# Mutating a nanobody against glutaconyl-CoA decarboxylase subunit gamma

Target, from Clostridia: MSVAVNAPMAGKLISVDVKVGDAVKKGDPVATVEAMKMLIKVFAPSDGTVASIDAEPNTNVDPAKAIITLG

Starting nanobody: QVQLQESGGGLEQPGGSLRLSCATSGVISSNNIIGWYRQAPGKQRELVATFNDKDRYEYADFVEGRFTISRDNAKNTVYLQMNGLRPEDTAVYYCHAVFFPDEDGPYEVYWGQGTQVTVSS

The predicted pose of the binder on its target:
């Protein structure tokens, strides 16, 4: 069962703060998005292991696209 | 508990106008970002327009100056004025809000149910 981690709003992905294989807990910051000239942390919605990183830094992200997939 | 309710959608002709409303209820954080997204059939939901509590605005490139987002705080309502409508604007339009009770802490995300806008060809 995979879980997508999406941005809370449209913006630019600044960094992905975890790597494939990392264990994360619900509420851990896993990525940073810039929107409205604010840096917004993206939080893991559940416990899991990072299965893939689905977006590249310096690209546009939005609530419909996964940044990270947890396994 | 915050709720967002959209209204004002409908059928229009190319070049026509519609005004969408998003009524908010409940306790609203002063630090917020509120806006509109849309989803056309078979496409992903995409940003249309948004603003924050410090009057910074963003519009998607496809808006091309045709839409204006605004707020009436006395009515707790956010509007999207849509002028110069085109068939490709046909979509369900969703109100979207992100509230930041603490600047670096958890945020709250809310979506409305959506309102249909159809522009005939």

The site is largely hydrophobic. Target M9 and M36 meet the binder's CDR1 at I33, and CDR2 covers M36 and K37. CDR3 lies across target P8, M9, M38, I40 and F43, while the framework touches A10 and P63. Binder Y37 and H96 hydrogen-bond to the target backbone at A10 and P8, respectively.

All structures and effects on binding are computed, not measured. Numbering is sequential along each chain rather than by an antibody scheme. Each mutant is compared with its parent sequence, the best design up to that point.

## G105A

The model predicts essentially unaltered binding for G105A. This CDR3 position only grazes target F43, as either glycine or alanine. Binder Y107 loses contact with target I40 at no evident cost, and the mutation is not kept.

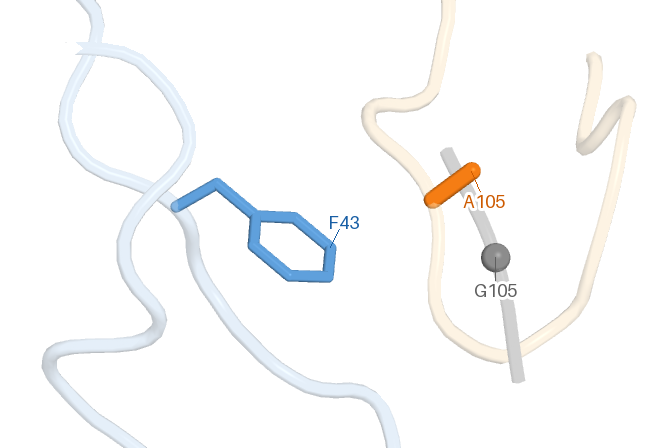
G105A beside target F43, with the old side chain gray, the new one orange and target residues blue. In every panel, a dashed line is a polar contact in that particular model; the discussion ignores those that don't recur across predictions.

## E58K

With E58K introduced, predicted affinity holds steady. The CDR2 glutamate rests against target M36, whereas lysine hardly reaches it. Neither that contact nor the negative charge seems important, and the parent sequence stays.

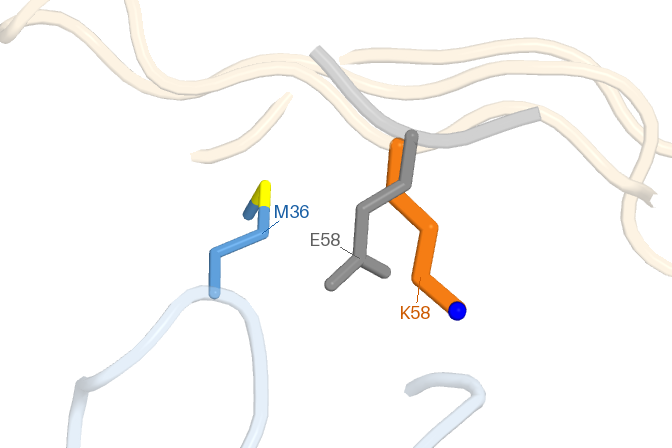
E58K with target M36.

## R56Y

Once R56Y is introduced, the modelled interaction strengthens. In CDR2, arginine lies against target K37, bringing two positive charges together. Tyrosine keeps the contact without the charge and also packs against target M36. Relief of repulsion and extra nonpolar contact probably both help. This mutant becomes the parent sequence.

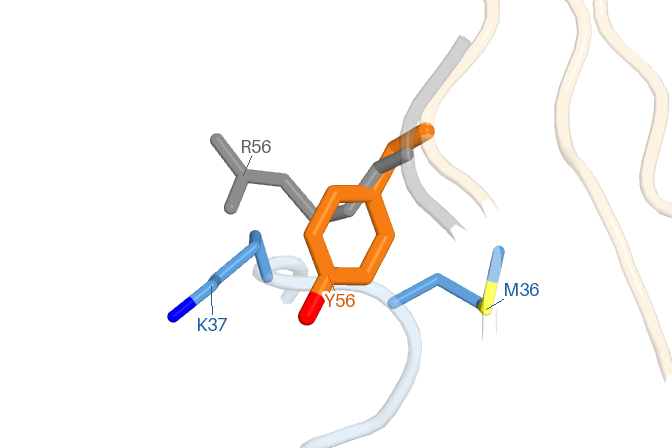
R56Y with target M36 and K37.

## I33V and G105D

Together, I33V and G105D are expected to strengthen the complex. Valine, one carbon smaller than isoleucine, still touches target M9 and M36, while aspartate at 105 makes no lasting contact. Nearby, binder F100 gains target M9 and binder P106 gains target F43. CDR3 may be settling more closely onto the surface, but neither mutation can be credited alone. Both are carried forward.

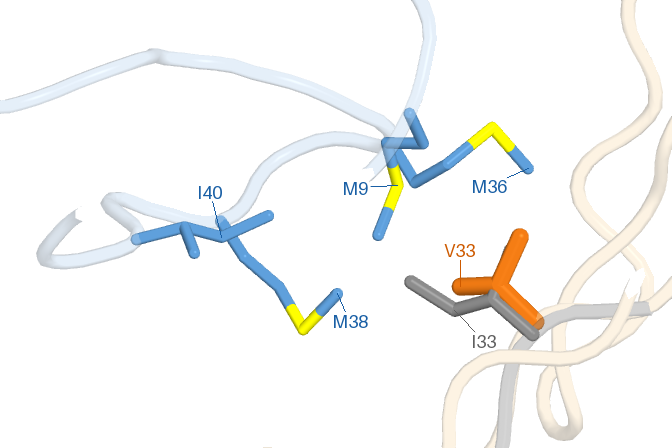
I33V with target M9, M36, M38 and I40.

## V33A and Y107V

Relative to the parent sequence, predicted binding deteriorates with V33A and Y107V. Alanine keeps target M9 but no longer reaches M36. The CDR3 tyrosine spans target P8, I40, V42 and F43 and hydrogen-bonds to the F43 backbone; valine retains only P8. Binder F100 also loses target M9. Both smaller side chains give up nonpolar contact, so either could be responsible. Neither is kept.

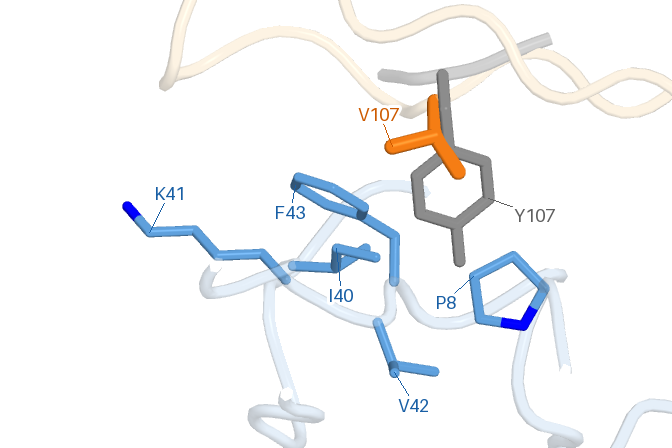
Y107V with target P8, I40, V42 and F43.

## Y56G and F100W

The mutant carrying Y56G and F100W is predicted to associate far less readily than its parent. Glycine gives up target K37 and scarcely touches M36. Tryptophan keeps target M9 and I40 but, despite its size, loses M38. Contacts also disappear between binder Q44 and target A64, and between binder Y107 and target I40. A stripped CDR2 contact and a poorly fitting ring may both contribute, and the pair is discarded.

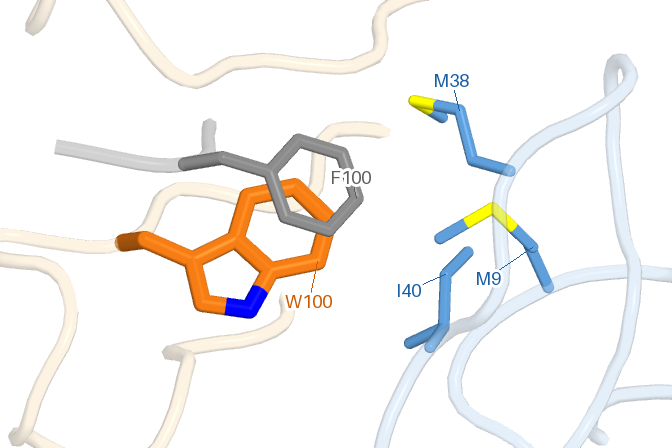
F100W with target M9, M38 and I40.

## T50D

For T50D, the model gives about the same binding. Aspartate touches target M36 as threonine does, although binder F100 loses target M9. This CDR2 position appears to tolerate a small charged residue without benefiting from it, and threonine stays.

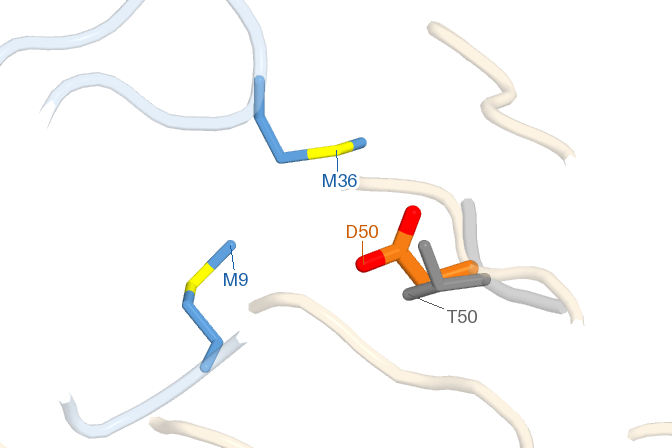
T50D with target M9 and M36.

## F99L

With F99L introduced, predicted affinity rises. Neither phenylalanine nor leucine makes a sustained contact with the target, so contacts do not explain the gain. An indirect effect on CDR3 shape is possible, since the residue lies between the contacting V98 and F100. This mutant becomes the parent sequence.

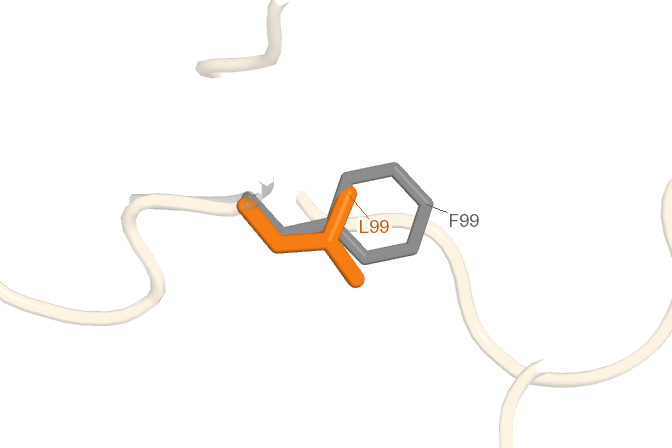
F99L, with no target residue close enough to be drawn.

## V33M

Once V33M is introduced, the modelled interaction weakens sharply. Methionine keeps target M9 and M36 and extends to M38, but binder F100 loses both M9 and M38. The longer side chain probably intrudes on space the aromatic ring needs, showing how a new contact can cost a neighbour its own. Valine is retained.

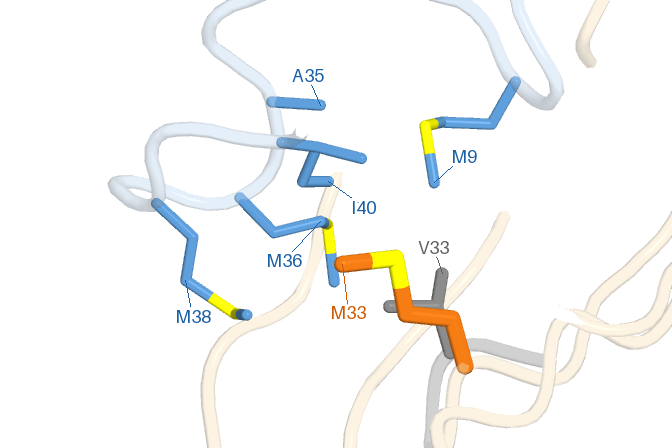
V33M with target M9, M36, M38 and I40.

## N32Y and E58K

N32Y with E58K is expected to leave the complex about as stable as before. Position 32 in CDR1 has no persistent target contact as asparagine or tyrosine, and lysine at 58 again only brushes target M36. The added ring apparently finds nothing to grip, and neither mutation is kept.

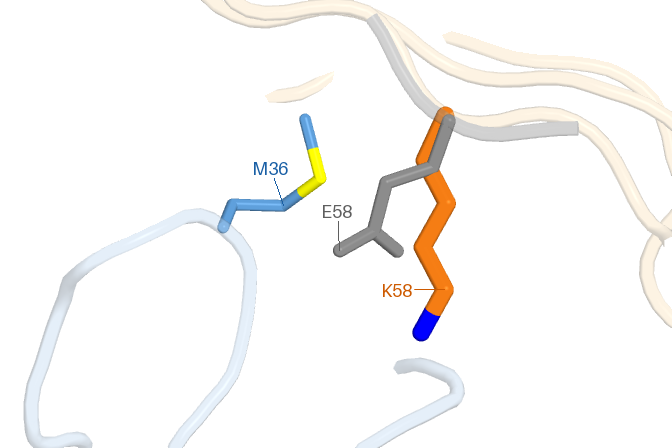
E58K, from the double mutant, with target M36.

## V33P and F100Y

Against the parent sequence, predicted binding deteriorates greatly with V33P and F100Y. Proline preserves valine's contacts with target M9 and M36, but tyrosine only skims M9, M38 and I40, where phenylalanine sits closely. Its hydroxyl may suit this nonpolar patch poorly, or proline may distort CDR1 and dislodge the ring. The parent sequence stays.

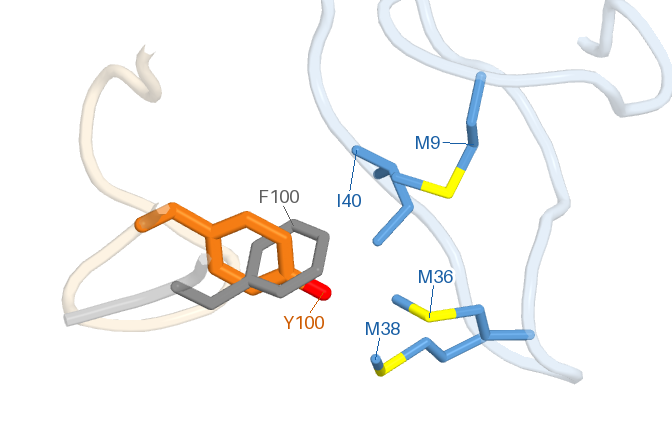
F100Y with target M9, M36, M38 and I40.

## P106D and Y107P

The P106D and Y107P mutant is predicted to associate less readily. Aspartate still touches target F43, but proline at 107 holds only P8 and F43, losing I40 and V42. The missing aromatic surface is a plausible cause, though moving a proline also changes the backbone's constraints. Both are set aside.

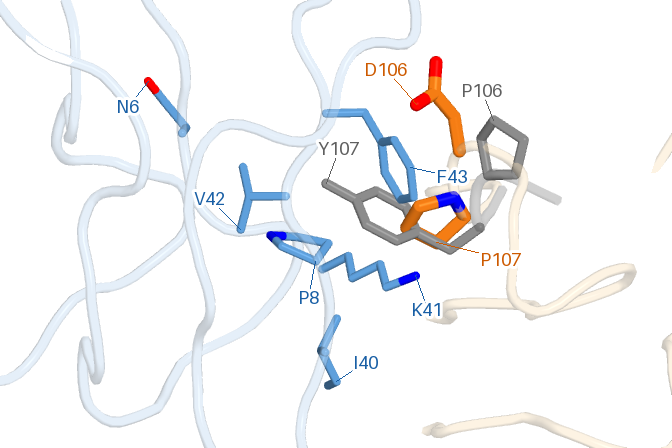
P106D and Y107P with target P8, I40, V42 and F43.

## Y56F and F100M

The model predicts impaired binding for Y56F with F100M. Phenylalanine at 56 still meets target M36 and K37, and methionine at 100 still meets M9, M38 and I40, so the contacts leave the decline unexplained. Either the missing hydroxyl or the exchange of a rigid ring for a flexible chain could matter. Neither mutation is kept.

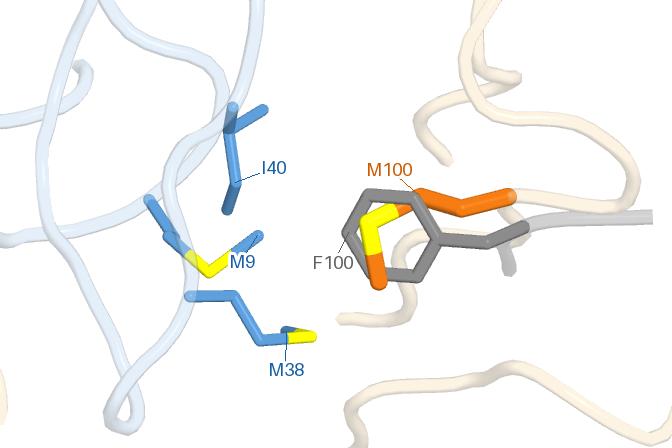
F100M with target M9, M38 and I40.

## E58K

With E58K introduced alone into the current parent sequence, computed affinity stays level. Lysine once more loosens the contact with target M36, consistent with a peripheral role for this position. Glutamate remains.

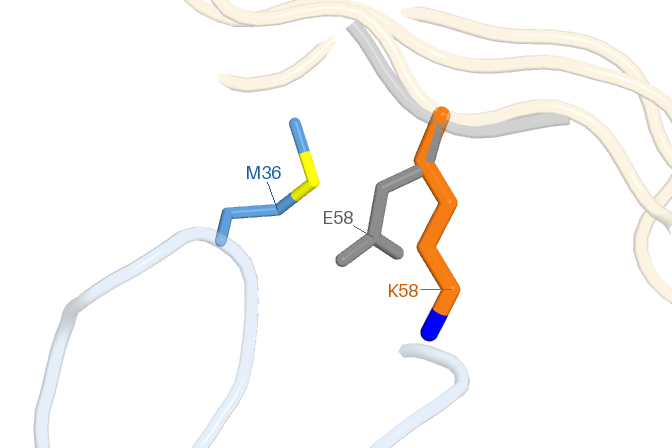
E58K with target M36.

## H96V and Y107G

Once H96V and Y107G are introduced, the modelled interaction weakens severely, and the binder cannot be placed reliably. In the parent, H96 hydrogen-bonds to the target P8 backbone and touches M9, while Y107 covers P8, I40, V42 and F43. Valine cannot make that side-chain hydrogen bond and glycine has no side chain, so two likely anchors go at once. The pair is discarded.

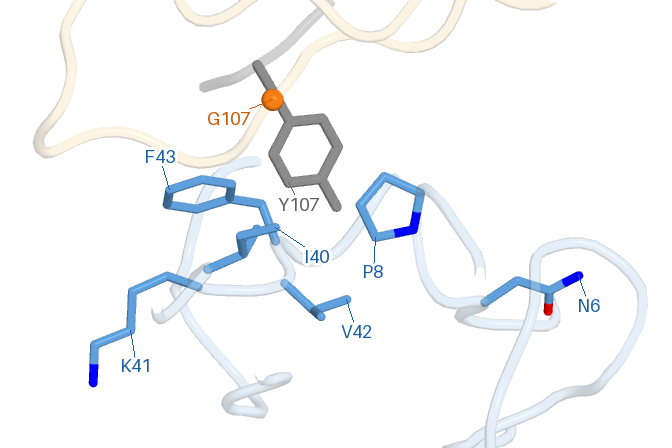
Y107G overlaid on the parent's pose, with target P8, I40, V42 and F43.

## V33K

V33K is expected to weaken the complex greatly. No trustworthy bound arrangement emerges, so its contacts are unknown. Valine sits against target M9 and M36, and lysine would probably both crowd that space and put a charge in nonpolar surroundings. The parent sequence stays.

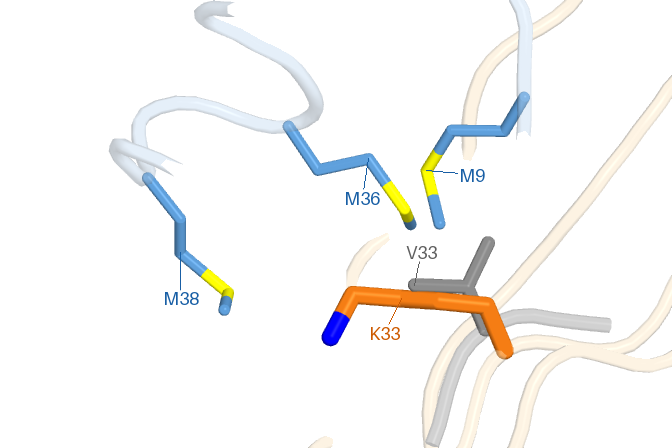
V33K with target M9, M36 and M38.

## The resulting design

The best design combines I33V, R56Y, F99L and G105D. It is predicted to bind far better than the starting nanobody, through a confidently modelled interface.

Final sequence: QVQLQESGGGLEQPGGSLRLSCATSGVISSNNVIGWYRQAPGKQRELVATFNDKDYYEYADFVEGRFTISRDNAKNTVYLQMNGLRPEDTAVYYCHAVLFPDEDDPYEVYWGQGTQVTVSS

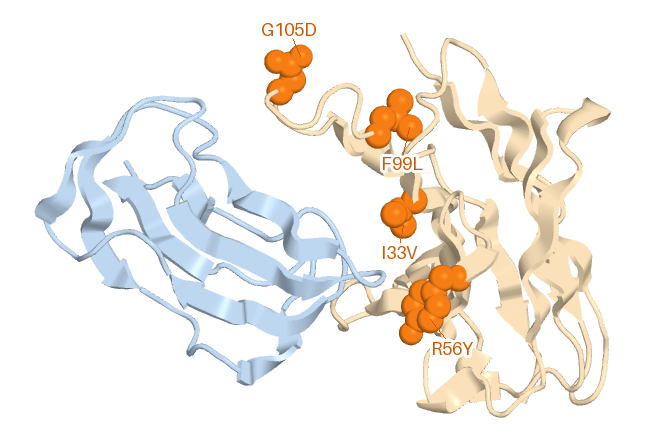
The whole final complex, with the target pale blue, the binder pale orange and the side chains that differ from the start as orange spheres.

## What this target wants

The predictions favor closely fitted nonpolar side chains over the target's methionines. Binder position 33 suits a compact hydrophobic residue such as valine against target M9 and M36; long or charged replacements are best avoided. Binder position 56 favors tyrosine over arginine beside target M36 and K37.

In CDR3, the predictions favor keeping F100 on target M9, M38 and I40, Y107 across target P8, I40, V42 and F43, and H96 bonded to the target P8 backbone. Every mutant replacing one of these fares worse, though each also carries a second mutation. Leucine is preferred to phenylalanine at binder position 99, without direct contact.

The framework completes the modelled interface, with binder Y37 and Q44 hydrogen-bonding to the target backbone at A10 and A64. Binder positions 32, 50 and 58 tolerate the substitutions tried but offer no predicted gain.